Interviewer: The target is a DUF424 family protein from Desulfurococcaceae: MGSRVRVYVKRYEVQGEVVVAACDEDVLGLRLVDQEANVVLDIDPRFYKGDLVDIEKAVEVLSNATIGNIAGENIVRIAIDRGLVHPEAVLRVKGVPVAMFTRI

The starting binder is an antibody Fv: VH: DVQLQESGPGLVKPSQSLSLTCSVTGYSITNHFPWSWIRQFPGNKLEWMGYIFLEDFTIFNPSLKSRFSITRDTSKNQFFLKLNSVTTEDTATYYCTRTGQGFSYFEFWGQGTSVTVSS VL: DIQLTQTTSSLSASLGDRVTISCRASQDEEIVINWYQQKPDGTVKLLIYYDDVLASGVPSRFTASGSGRDYSLAISNLEQEDIATYFCQQGDYFSITFGGGTKLEIK

Co-folded model of the target and the binder:
Amino acid sequence: MGSRVRVYVKRYEVQGEVVVAACDEDVLGLRLVDQEANVVLDIDPRFYKGDLVDIEKAVEVLSNATIGNIAGENIVRIAIDRGLVHPEAVLRVKGVPVAMFTRI
Amino acid sequence: DVQLQESGPGLVKPSQSLSLTCSVTGYSITNHFPWSWIRQFPGNKLEWMGYIFLEDFTIFNPSLKSRFSITRDTSKNQFFLKLNSVTTEDTATYYCTRTGQGFSYFEFWGQGTSVTVSS
Amino acid sequence: DIQLTQTTSSLSASLGDRVTISCRASQDEEIVINWYQQKPDGTVKLLIYYDDVLASGVPSRFTASGSGRDYSLAISNLEQEDIATYFCQQGDYFSITFGGGTKLEIK
Repeated sequence: MGSRVRVYVKRYEVQGEVVVAACDEDVLGLRLVDQEANVVLDIDPRFYKGDLVDIEKAVEVLSNATIGNIAGENIVRIAIDRGLVHPEAVLRVKGVPVAMFTRI
Repeated sequence: DVQLQESGPGLVKPSQSLSLTCSVTGYSITNHFPWSWIRQFPGNKLEWMGYIFLEDFTIFNPSLKSRFSITRDTSKNQFFLKLNSVTTEDTATYYCTRTGQGFSYFEFWGQGTSVTVSS
Repeated sequence: DIQLTQTTSSLSASLGDRVTISCRASQDEEIVINWYQQKPDGTVKLLIYYDDVLASGVPSRFTASGSGRDYSLAISNLEQEDIATYFCQQGDYFSITFGGGTKLEIK
């Protein structure tokens, strides 16, 4: 049993739609740049830094989201395992996976 | 570099449909980021119209009445705006954009295309 | 929905000056303000996002600040290429609004 994995989870609610931003604890604040791919991704606390929870709770919150926006190896892997994210829809920048999904 | 270019008619008569194309180079429109239409009225007012992302999921400005659609053709790396039953109030410069992470800012903009709705 | 007001529609300044462009939100909520530059030919680029992060390729003489309802963009050491209209913007996902713009001229 390794260290417990913790995930930042921030929930946004606008007119009955639920958007959840989540990222692994260890990727918060990273600026990911791949100039060849024309990608700049900020794992910015203003978007991602919500409650710090166990990964099991994070997946539960994401399962109820209309839109999920996630970053980090642990939360992305579990989102794939739970069928929220298609593996082919994952963008990896500087070794960090990111994905968006919608539940419809 | 990511480049966006709008194209379409510059003049449309009232009650007709307006169709605009955004051609994208330097990035696949199916990858991660959303793609938006924004228009600028005479007098400089900017209005976000909506964006498309993922497998054709769209989100529209809820303050606009549903007279338009956003679609895409991933094989051509293009996305489209269609606005039905136009009036002179739809006269504007139309921009397409790649929307940034978090859906909160507009990172790359096309050059804009001017559309006049007039008899 | 939150309205953004840029009460100064036009501003005139000299080369080398420092100017400040204001943006006021209709509500005192925790919001994030982004800033855009529109050149006279109509081209638009992102200057600052997430309140204070410079977009790629934007010179450090552009800075932004604010809290509550009051936000501003500052431009120091004005250069000829800074002739443009500047817009603030807020929102995400379902609610995105822009300020009315402030035109900057160099005299």

Where does it sit?

Designer: Every structure and outcome here is a model prediction, so experiments might disagree. H: and L: mark the binder's heavy and light chains, each numbered sequentially, and unprefixed residues are the target's. The heavy chain covers hydrophobic strand residues, including Val39, Leu41, Leu91 and Met100, and reaches Asn38. The light chain meets a polar stretch around Asp42 and Arg46, along with Phe47, Val14 and Glu17.

Interviewer: Is H:Tyr27Asp predicted to weaken or strengthen the association?

Designer: Weaken it. The CDR-H1 tyrosine rests against Val39, while aspartate finds no lasting partner, and H:His32 slips off Val98 and Ala99. A short, charged side chain probably makes a poor cover for valine. The starting design stays.

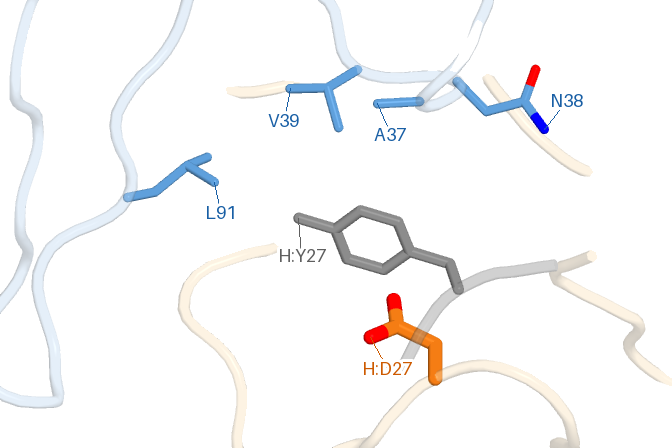
H:Tyr27Asp near Asn38 and Val39, with the old side chain gray, the new one orange and target residues blue. Dashes in these pictures mark polar contacts in a single prediction; the text counts only contacts that most of the models share.

Interviewer: Is the interaction likely to be reinforced by H:Arg98Tyr?

Designer: No, it is likely undermined, and badly. This CDR-H3 arginine hydrogen-bonds to the backbone of Asn38, and tyrosine offers no substitute. The binder shifts, and H:His32 leaves Val98, Ala99 and Met100. Arginine's long, flexible donor may help fix the whole pose.

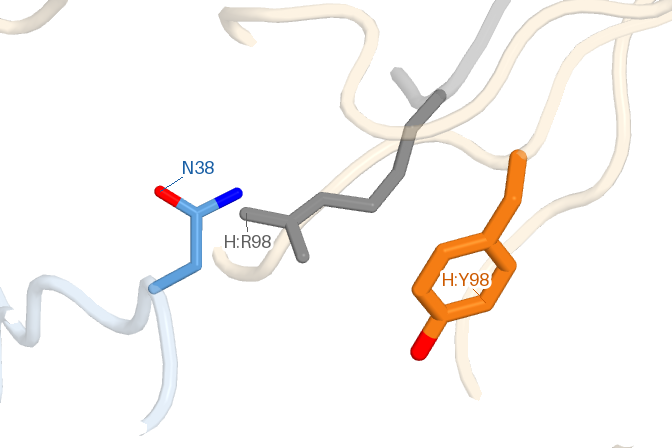
H:Arg98Tyr beside Asn38.

Interviewer: Are H:Ile59Pro and H:Glu107Lys together expected to increase affinity?

Designer: No, a large decrease is expected. Position 59 in CDR-H2 loses a faint contact with Ile67, and position 107 in CDR-H3 only grazes Val40 either way. H:His32 again loses its hold on Val98 through Met100. Proline might distort the backbone, or the charge reversal might unsettle CDR-H3, but the direct contacts explain little.

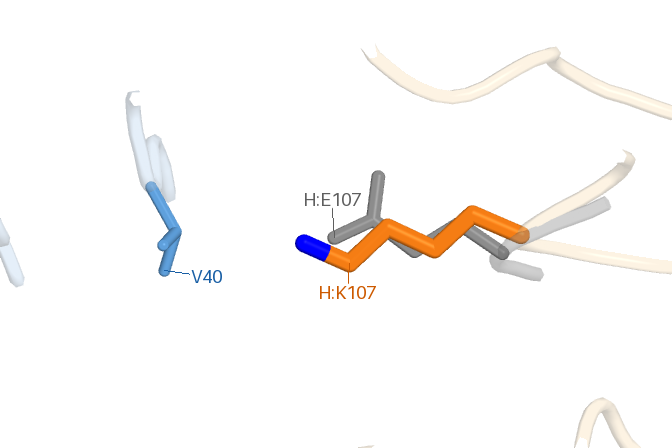
H:Glu107Lys beside Val40.

Interviewer: Does H:Phe33Ile with L:Tyr50Phe weaken or strengthen the predicted association?

Designer: It weakens it. In CDR-H1, isoleucine gives up the phenylalanine's contacts with Val39 and Leu41. In CDR-L2, the tyrosine lies against Asp44 and Arg46 and makes a backbone hydrogen bond to Arg46, whereas phenylalanine meets only Asp42. Either loss could be responsible.

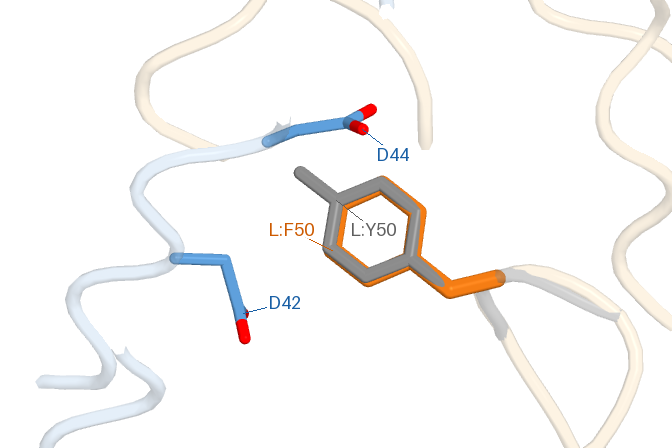
L:Tyr50Phe near Asp42 and Asp44, with the old binder overlaid on the new pose.

Interviewer: Are H:Phe33Leu and L:Tyr93Pro likely to reinforce the interaction?

Designer: No, they likely undermine it. Leucine only brushes Val39 and Met100, so being hydrophobic may not be enough there. In CDR-L3, proline keeps Phe47 and picks up Tyr12, but drops the tyrosine's contacts with Val19 and Ile67. The two effects can't be separated.

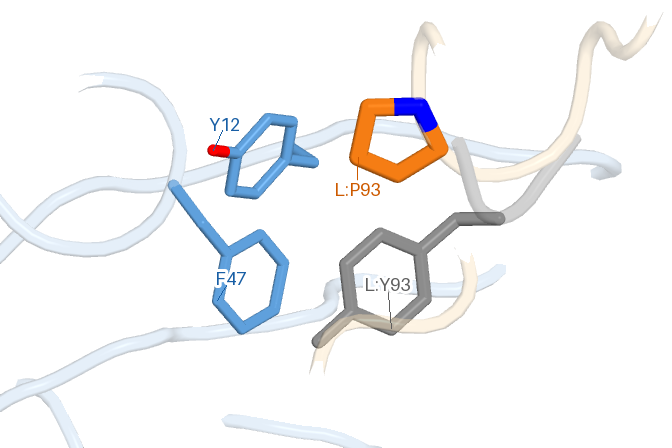
L:Tyr93Pro near Tyr12 and Phe47, with the old binder overlaid on the new pose.

Interviewer: Should we expect higher affinity from H:Gly26Asp with L:Asp51Asn?

Designer: No, lower affinity is expected. The CDR-H1 backbone hydrogen bond to Asn38 disappears, perhaps because it needs a conformation that glycine adopts easily. In CDR-L2, asparagine removes a negative charge near Arg46 and loses a light contact with it. Both could contribute.

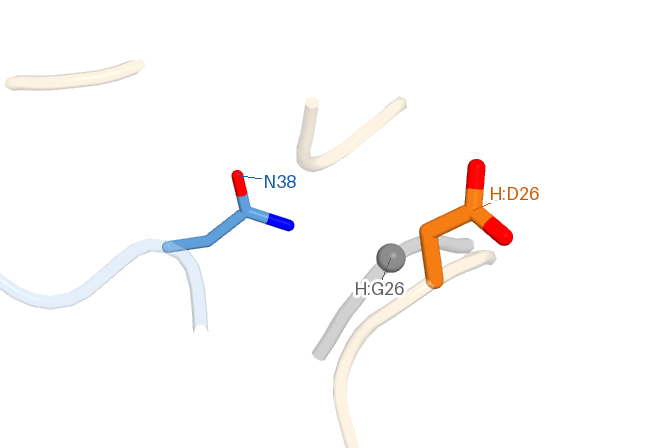
H:Gly26Asp beside Asn38.

Interviewer: Do H:Phe33His and L:Tyr93Phe weaken or strengthen the modelled association?

Designer: They weaken it. Histidine leaves Val39 and Leu41 and merely skims Leu91, while the new phenylalanine keeps Val19 and Phe47 but loses Ile67. A smaller, polar ring seems ill suited to that hydrophobic patch, though the missing tyrosine hydroxyl may also matter. The starting design remains the best design so far.

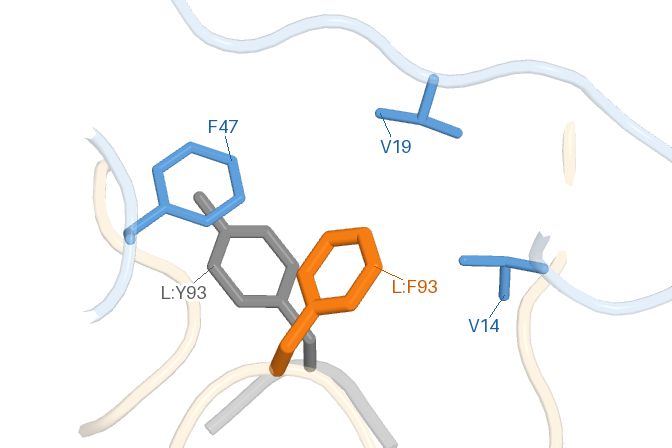
L:Tyr93Phe near Val19 and Phe47, with the old binder overlaid on the new pose.

Interviewer: Is H:Leu54Val likely to reinforce the interaction?

Designer: Yes, it is likely reinforced, and this becomes the best design so far. Valine in CDR-H2 touches Met100, Phe101 and Thr102, just as leucine does. The differences lie elsewhere: H:Phe53 reaches Met100, H:Ile59 reaches Val14 and L:Tyr93 reaches Tyr12, although H:Phe57 loses Ile104. The shorter side chain may let the loop settle closer to the strand.

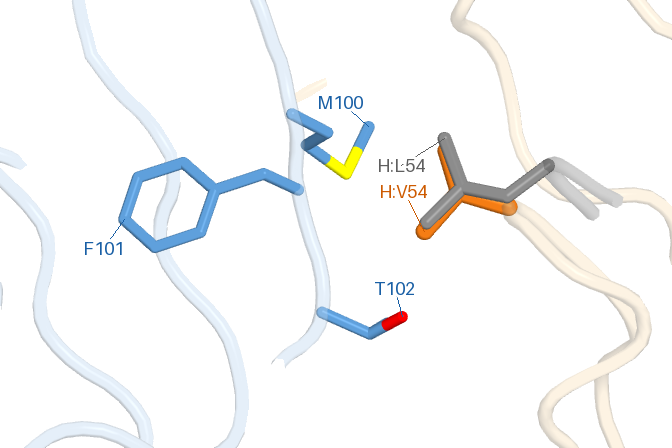
H:Leu54Val against Met100, Phe101 and Thr102.

Interviewer: Is H:His32Met expected to increase affinity?

Designer: No, a decrease is expected, so histidine stays. Methionine in CDR-H1 retains Leu91, Val98 and Met100 but loses Ala99, and H:Val54 comes away from Met100. A flat ring may fit this surface better than a flexible chain.

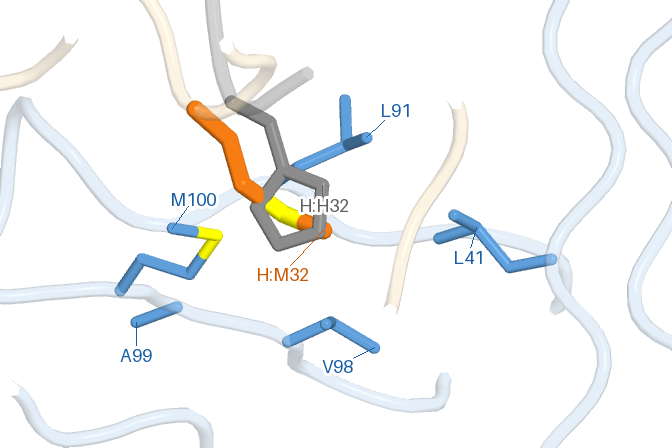
H:His32Met near Leu91, Val98, Ala99 and Met100.

Interviewer: Does L:Ser56Gly weaken or strengthen the association?

Designer: It is predicted to do neither, and it isn't kept. This CDR-L2 serine only grazes Gln35 and Val40, and glycine has no stable contact. Such a peripheral side chain apparently contributes little.

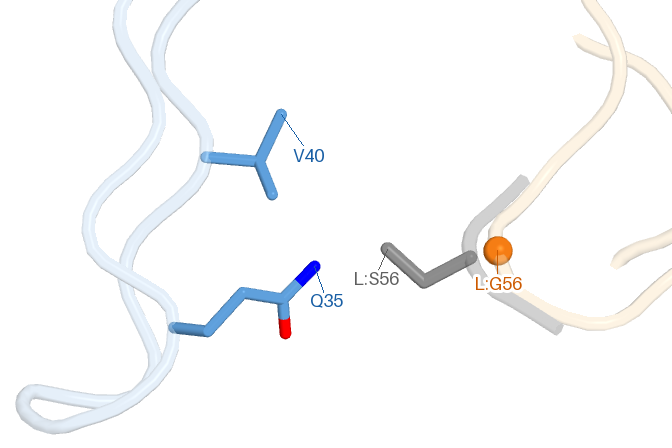
L:Ser56Gly near Gln35 and Val40.

Interviewer: Is the interaction likely to be reinforced by H:Gly102Asp with L:Ile31Met?

Designer: Yes, likely so, and both join the best design so far. Aspartate in CDR-H3 rests against Phe47, which glycine hardly reaches. Methionine in CDR-L1 makes a backbone hydrogen bond to Arg46, where isoleucine has no regular partner. H:Gln101 and L:Tyr93 also gain hydrogen bonds, to the backbones of Asp42 and Arg46 respectively. The fit around this helix seems to tighten, but neither mutation can take the credit alone.

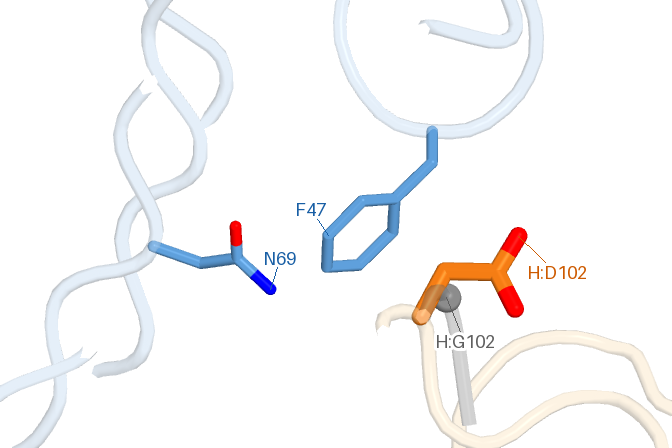
H:Gly102Asp near Phe47 and Asn69.

Interviewer: Are H:Tyr27Gly and L:Val53Lys expected to raise affinity?

Designer: No, a large drop is expected. Lysine in CDR-L2 trades a faint contact with Arg31 for a salt bridge to Asp44. But glycine uncovers Val39, and H:Gln101 loses its bond to Asp42. The earlier aspartate result makes the missing tyrosine a suspect, though lysine could share the blame.

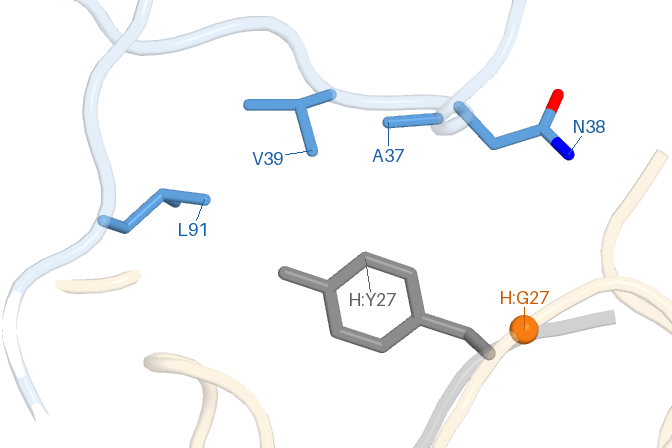
H:Tyr27Gly near Asn38 and Val39.

Interviewer: Does H:Asp102Gly with L:Tyr93Asn weaken or strengthen the association?

Designer: Neither, in the prediction, so the best design so far stands. Glycine only skims Phe47 and Asn69. Asparagine gives up the tyrosine's contacts with Arg46 and Phe47 and just brushes Tyr12 and Val14. Meanwhile H:Glu55 gains hydrogen bonds to Thr102 and H:Phe103 reaches Asn69, which may compensate. Neither original side chain looks indispensable here.

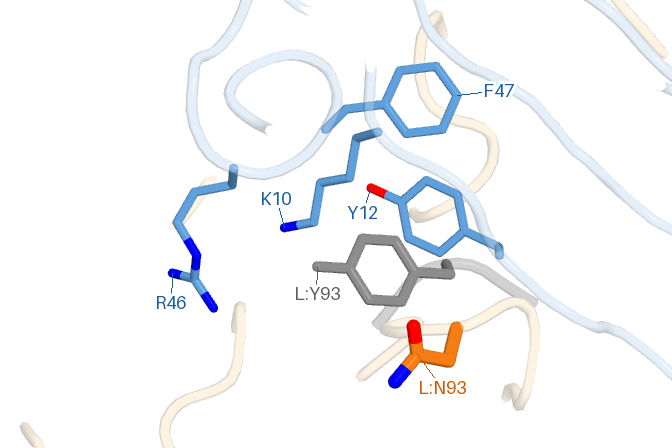
L:Tyr93Asn near Tyr12, Arg46 and Phe47.

Interviewer: Are H:His32Tyr and H:Phe57Arg likely to reinforce the interaction?

Designer: Yes, they likely do, giving a new best design so far. Tyrosine keeps Leu91, Val98 and Ala99, extends to Leu41 and Met100, and hydrogen-bonds to Asn69. Arginine in CDR-H2 gives up Thr66 and Ile67, but turns plain contact with Glu17 and Thr102 into a salt bridge and a hydrogen bond. Both appear to match their surroundings, though their shares are unknown.

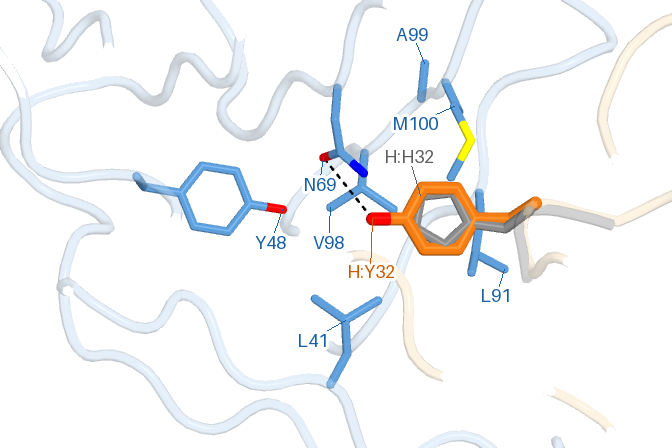
H:His32Tyr among Leu41, Asn69, Leu91, Val98 and Met100.

Interviewer: Is an affinity increase expected from H:Arg57Leu with L:Tyr49Ser?

Designer: No, a decrease is expected. Leucine reaches Ile67 but cannot make arginine's polar bonds to Glu17 and Thr102. At framework position 49, serine loses the tyrosine's hydrogen bonds to Arg31 and Asp42, probably being too short. Either loss might account for it, and neither mutation is kept.

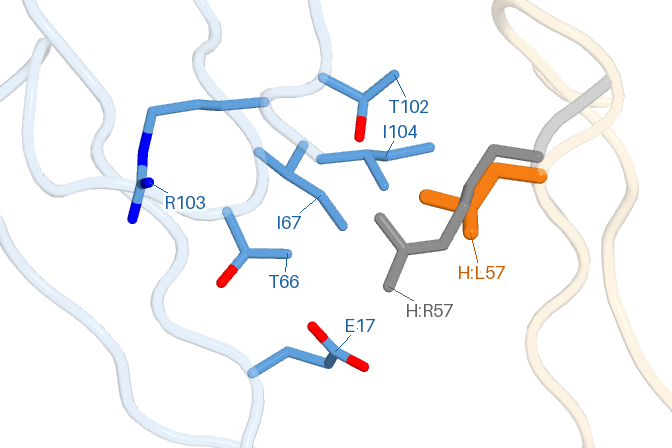
H:Arg57Leu near Glu17, Ile67 and Thr102.

Interviewer: Is H:Gln101Arg predicted to weaken or strengthen the association?

Designer: Weaken it. Arginine preserves this CDR-H3 glutamine's contact with Leu41 and its bonds to Asp42 and Asn69, and even adds a hydrogen bond to Tyr48. However, H:Pro34 loses Met100 and L:Tyr93 loses Phe47. The extra bulk or charge may cost more than the new bond returns.

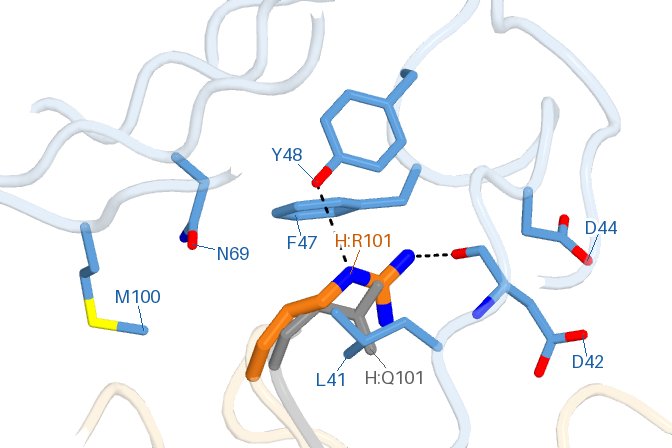
H:Gln101Arg among Leu41, Asp42, Tyr48 and Asn69.

Interviewer: Is H:Phe33Ser likely to reinforce the interaction?

Designer: No, it likely undermines it. Small, polar serine loses both Val39 and Leu41. This mutation comes alone, so it supports what the isoleucine, leucine and histidine designs only suggest: the patch seems to need a large nonpolar ring.

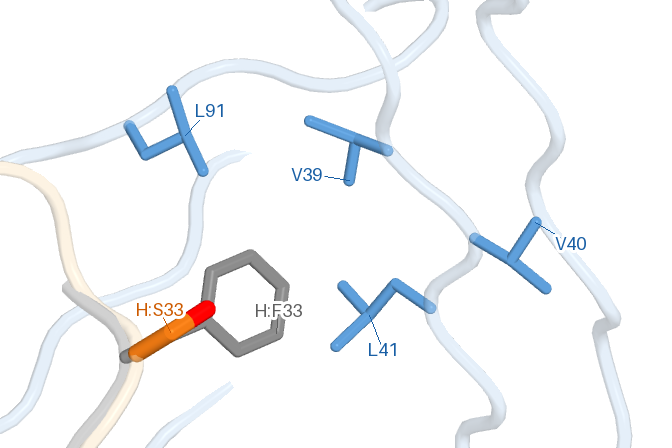
H:Phe33Ser near Val39 and Leu41.

Interviewer: Is L:Asp51Glu expected to increase affinity?

Designer: No change is expected, and aspartate stays. Both side chains form a salt bridge with Arg46, whose flexibility probably accommodates either length.

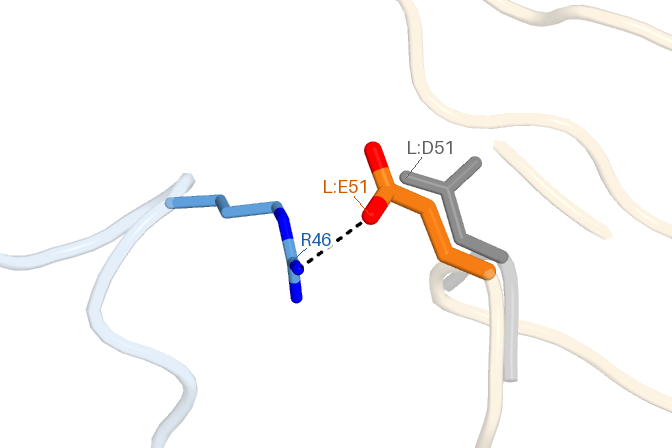
L:Asp51Glu beside Arg46.

Interviewer: Which design comes out best overall?

Designer: The one carrying H:His32Tyr, H:Leu54Val, H:Phe57Arg, H:Gly102Asp and L:Ile31Met. It is predicted to bind far better than the start, with a confidently modelled interface.

Its sequence is: VH: DVQLQESGPGLVKPSQSLSLTCSVTGYSITNYFPWSWIRQFPGNKLEWMGYIFVEDRTIFNPSLKSRFSITRDTSKNQFFLKLNSVTTEDTATYYCTRTGQDFSYFEFWGQGTSVTVSS VL: DIQLTQTTSSLSASLGDRVTISCRASQDEEMVINWYQQKPDGTVKLLIYYDDVLASGVPSRFTASGSGRDYSLAISNLEQEDIATYFCQQGDYFSITFGGGTKLEIK

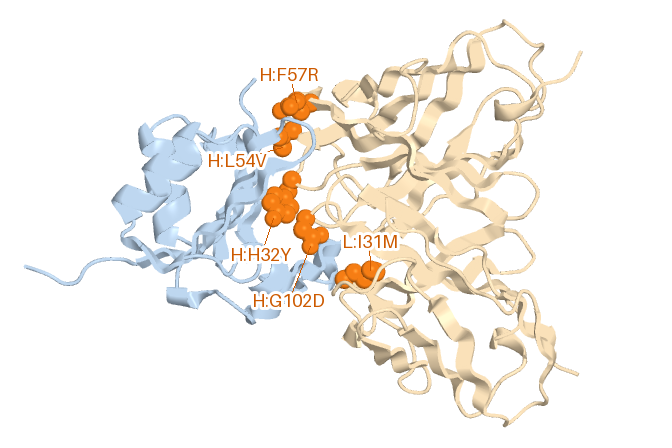
The whole final complex, with the target pale blue, the binder pale orange and side chains that differ from the start as orange spheres.

Interviewer: What does this target want from a binder?

Designer: The predictions favor aromatic cover for its hydrophobic strands: H:Tyr27 on Val39, H:Phe33 across Val39 and Leu41, and H:Tyr32 over Leu91 and Val98 through Met100, with a hydrogen bond to Asn69. Beside Met100 through Thr102, they prefer compact H:Val54 to leucine.

Around that core they favor matched polar partners: H:Arg98 for the Asn38 backbone and H:Gln101 for Asp42 and Asn69. With less certainty, since the evidence comes from paired mutations, they also favor H:Gly26 by Asn38, H:Arg57 for Glu17 and Thr102, and L:Tyr49 and L:Tyr50 along Arg31, Asp42 and Arg46. Either acidic residue serves at L:51, and L:56 tolerates glycine.

They disfavor trading the CDR-H1 rings for small or flexible side chains, disturbing the bonds to Asn38, and enlarging H:Gln101 to arginine. A new salt bridge or hydrogen bond is no guarantee of better predicted binding when existing contacts are lost along the way.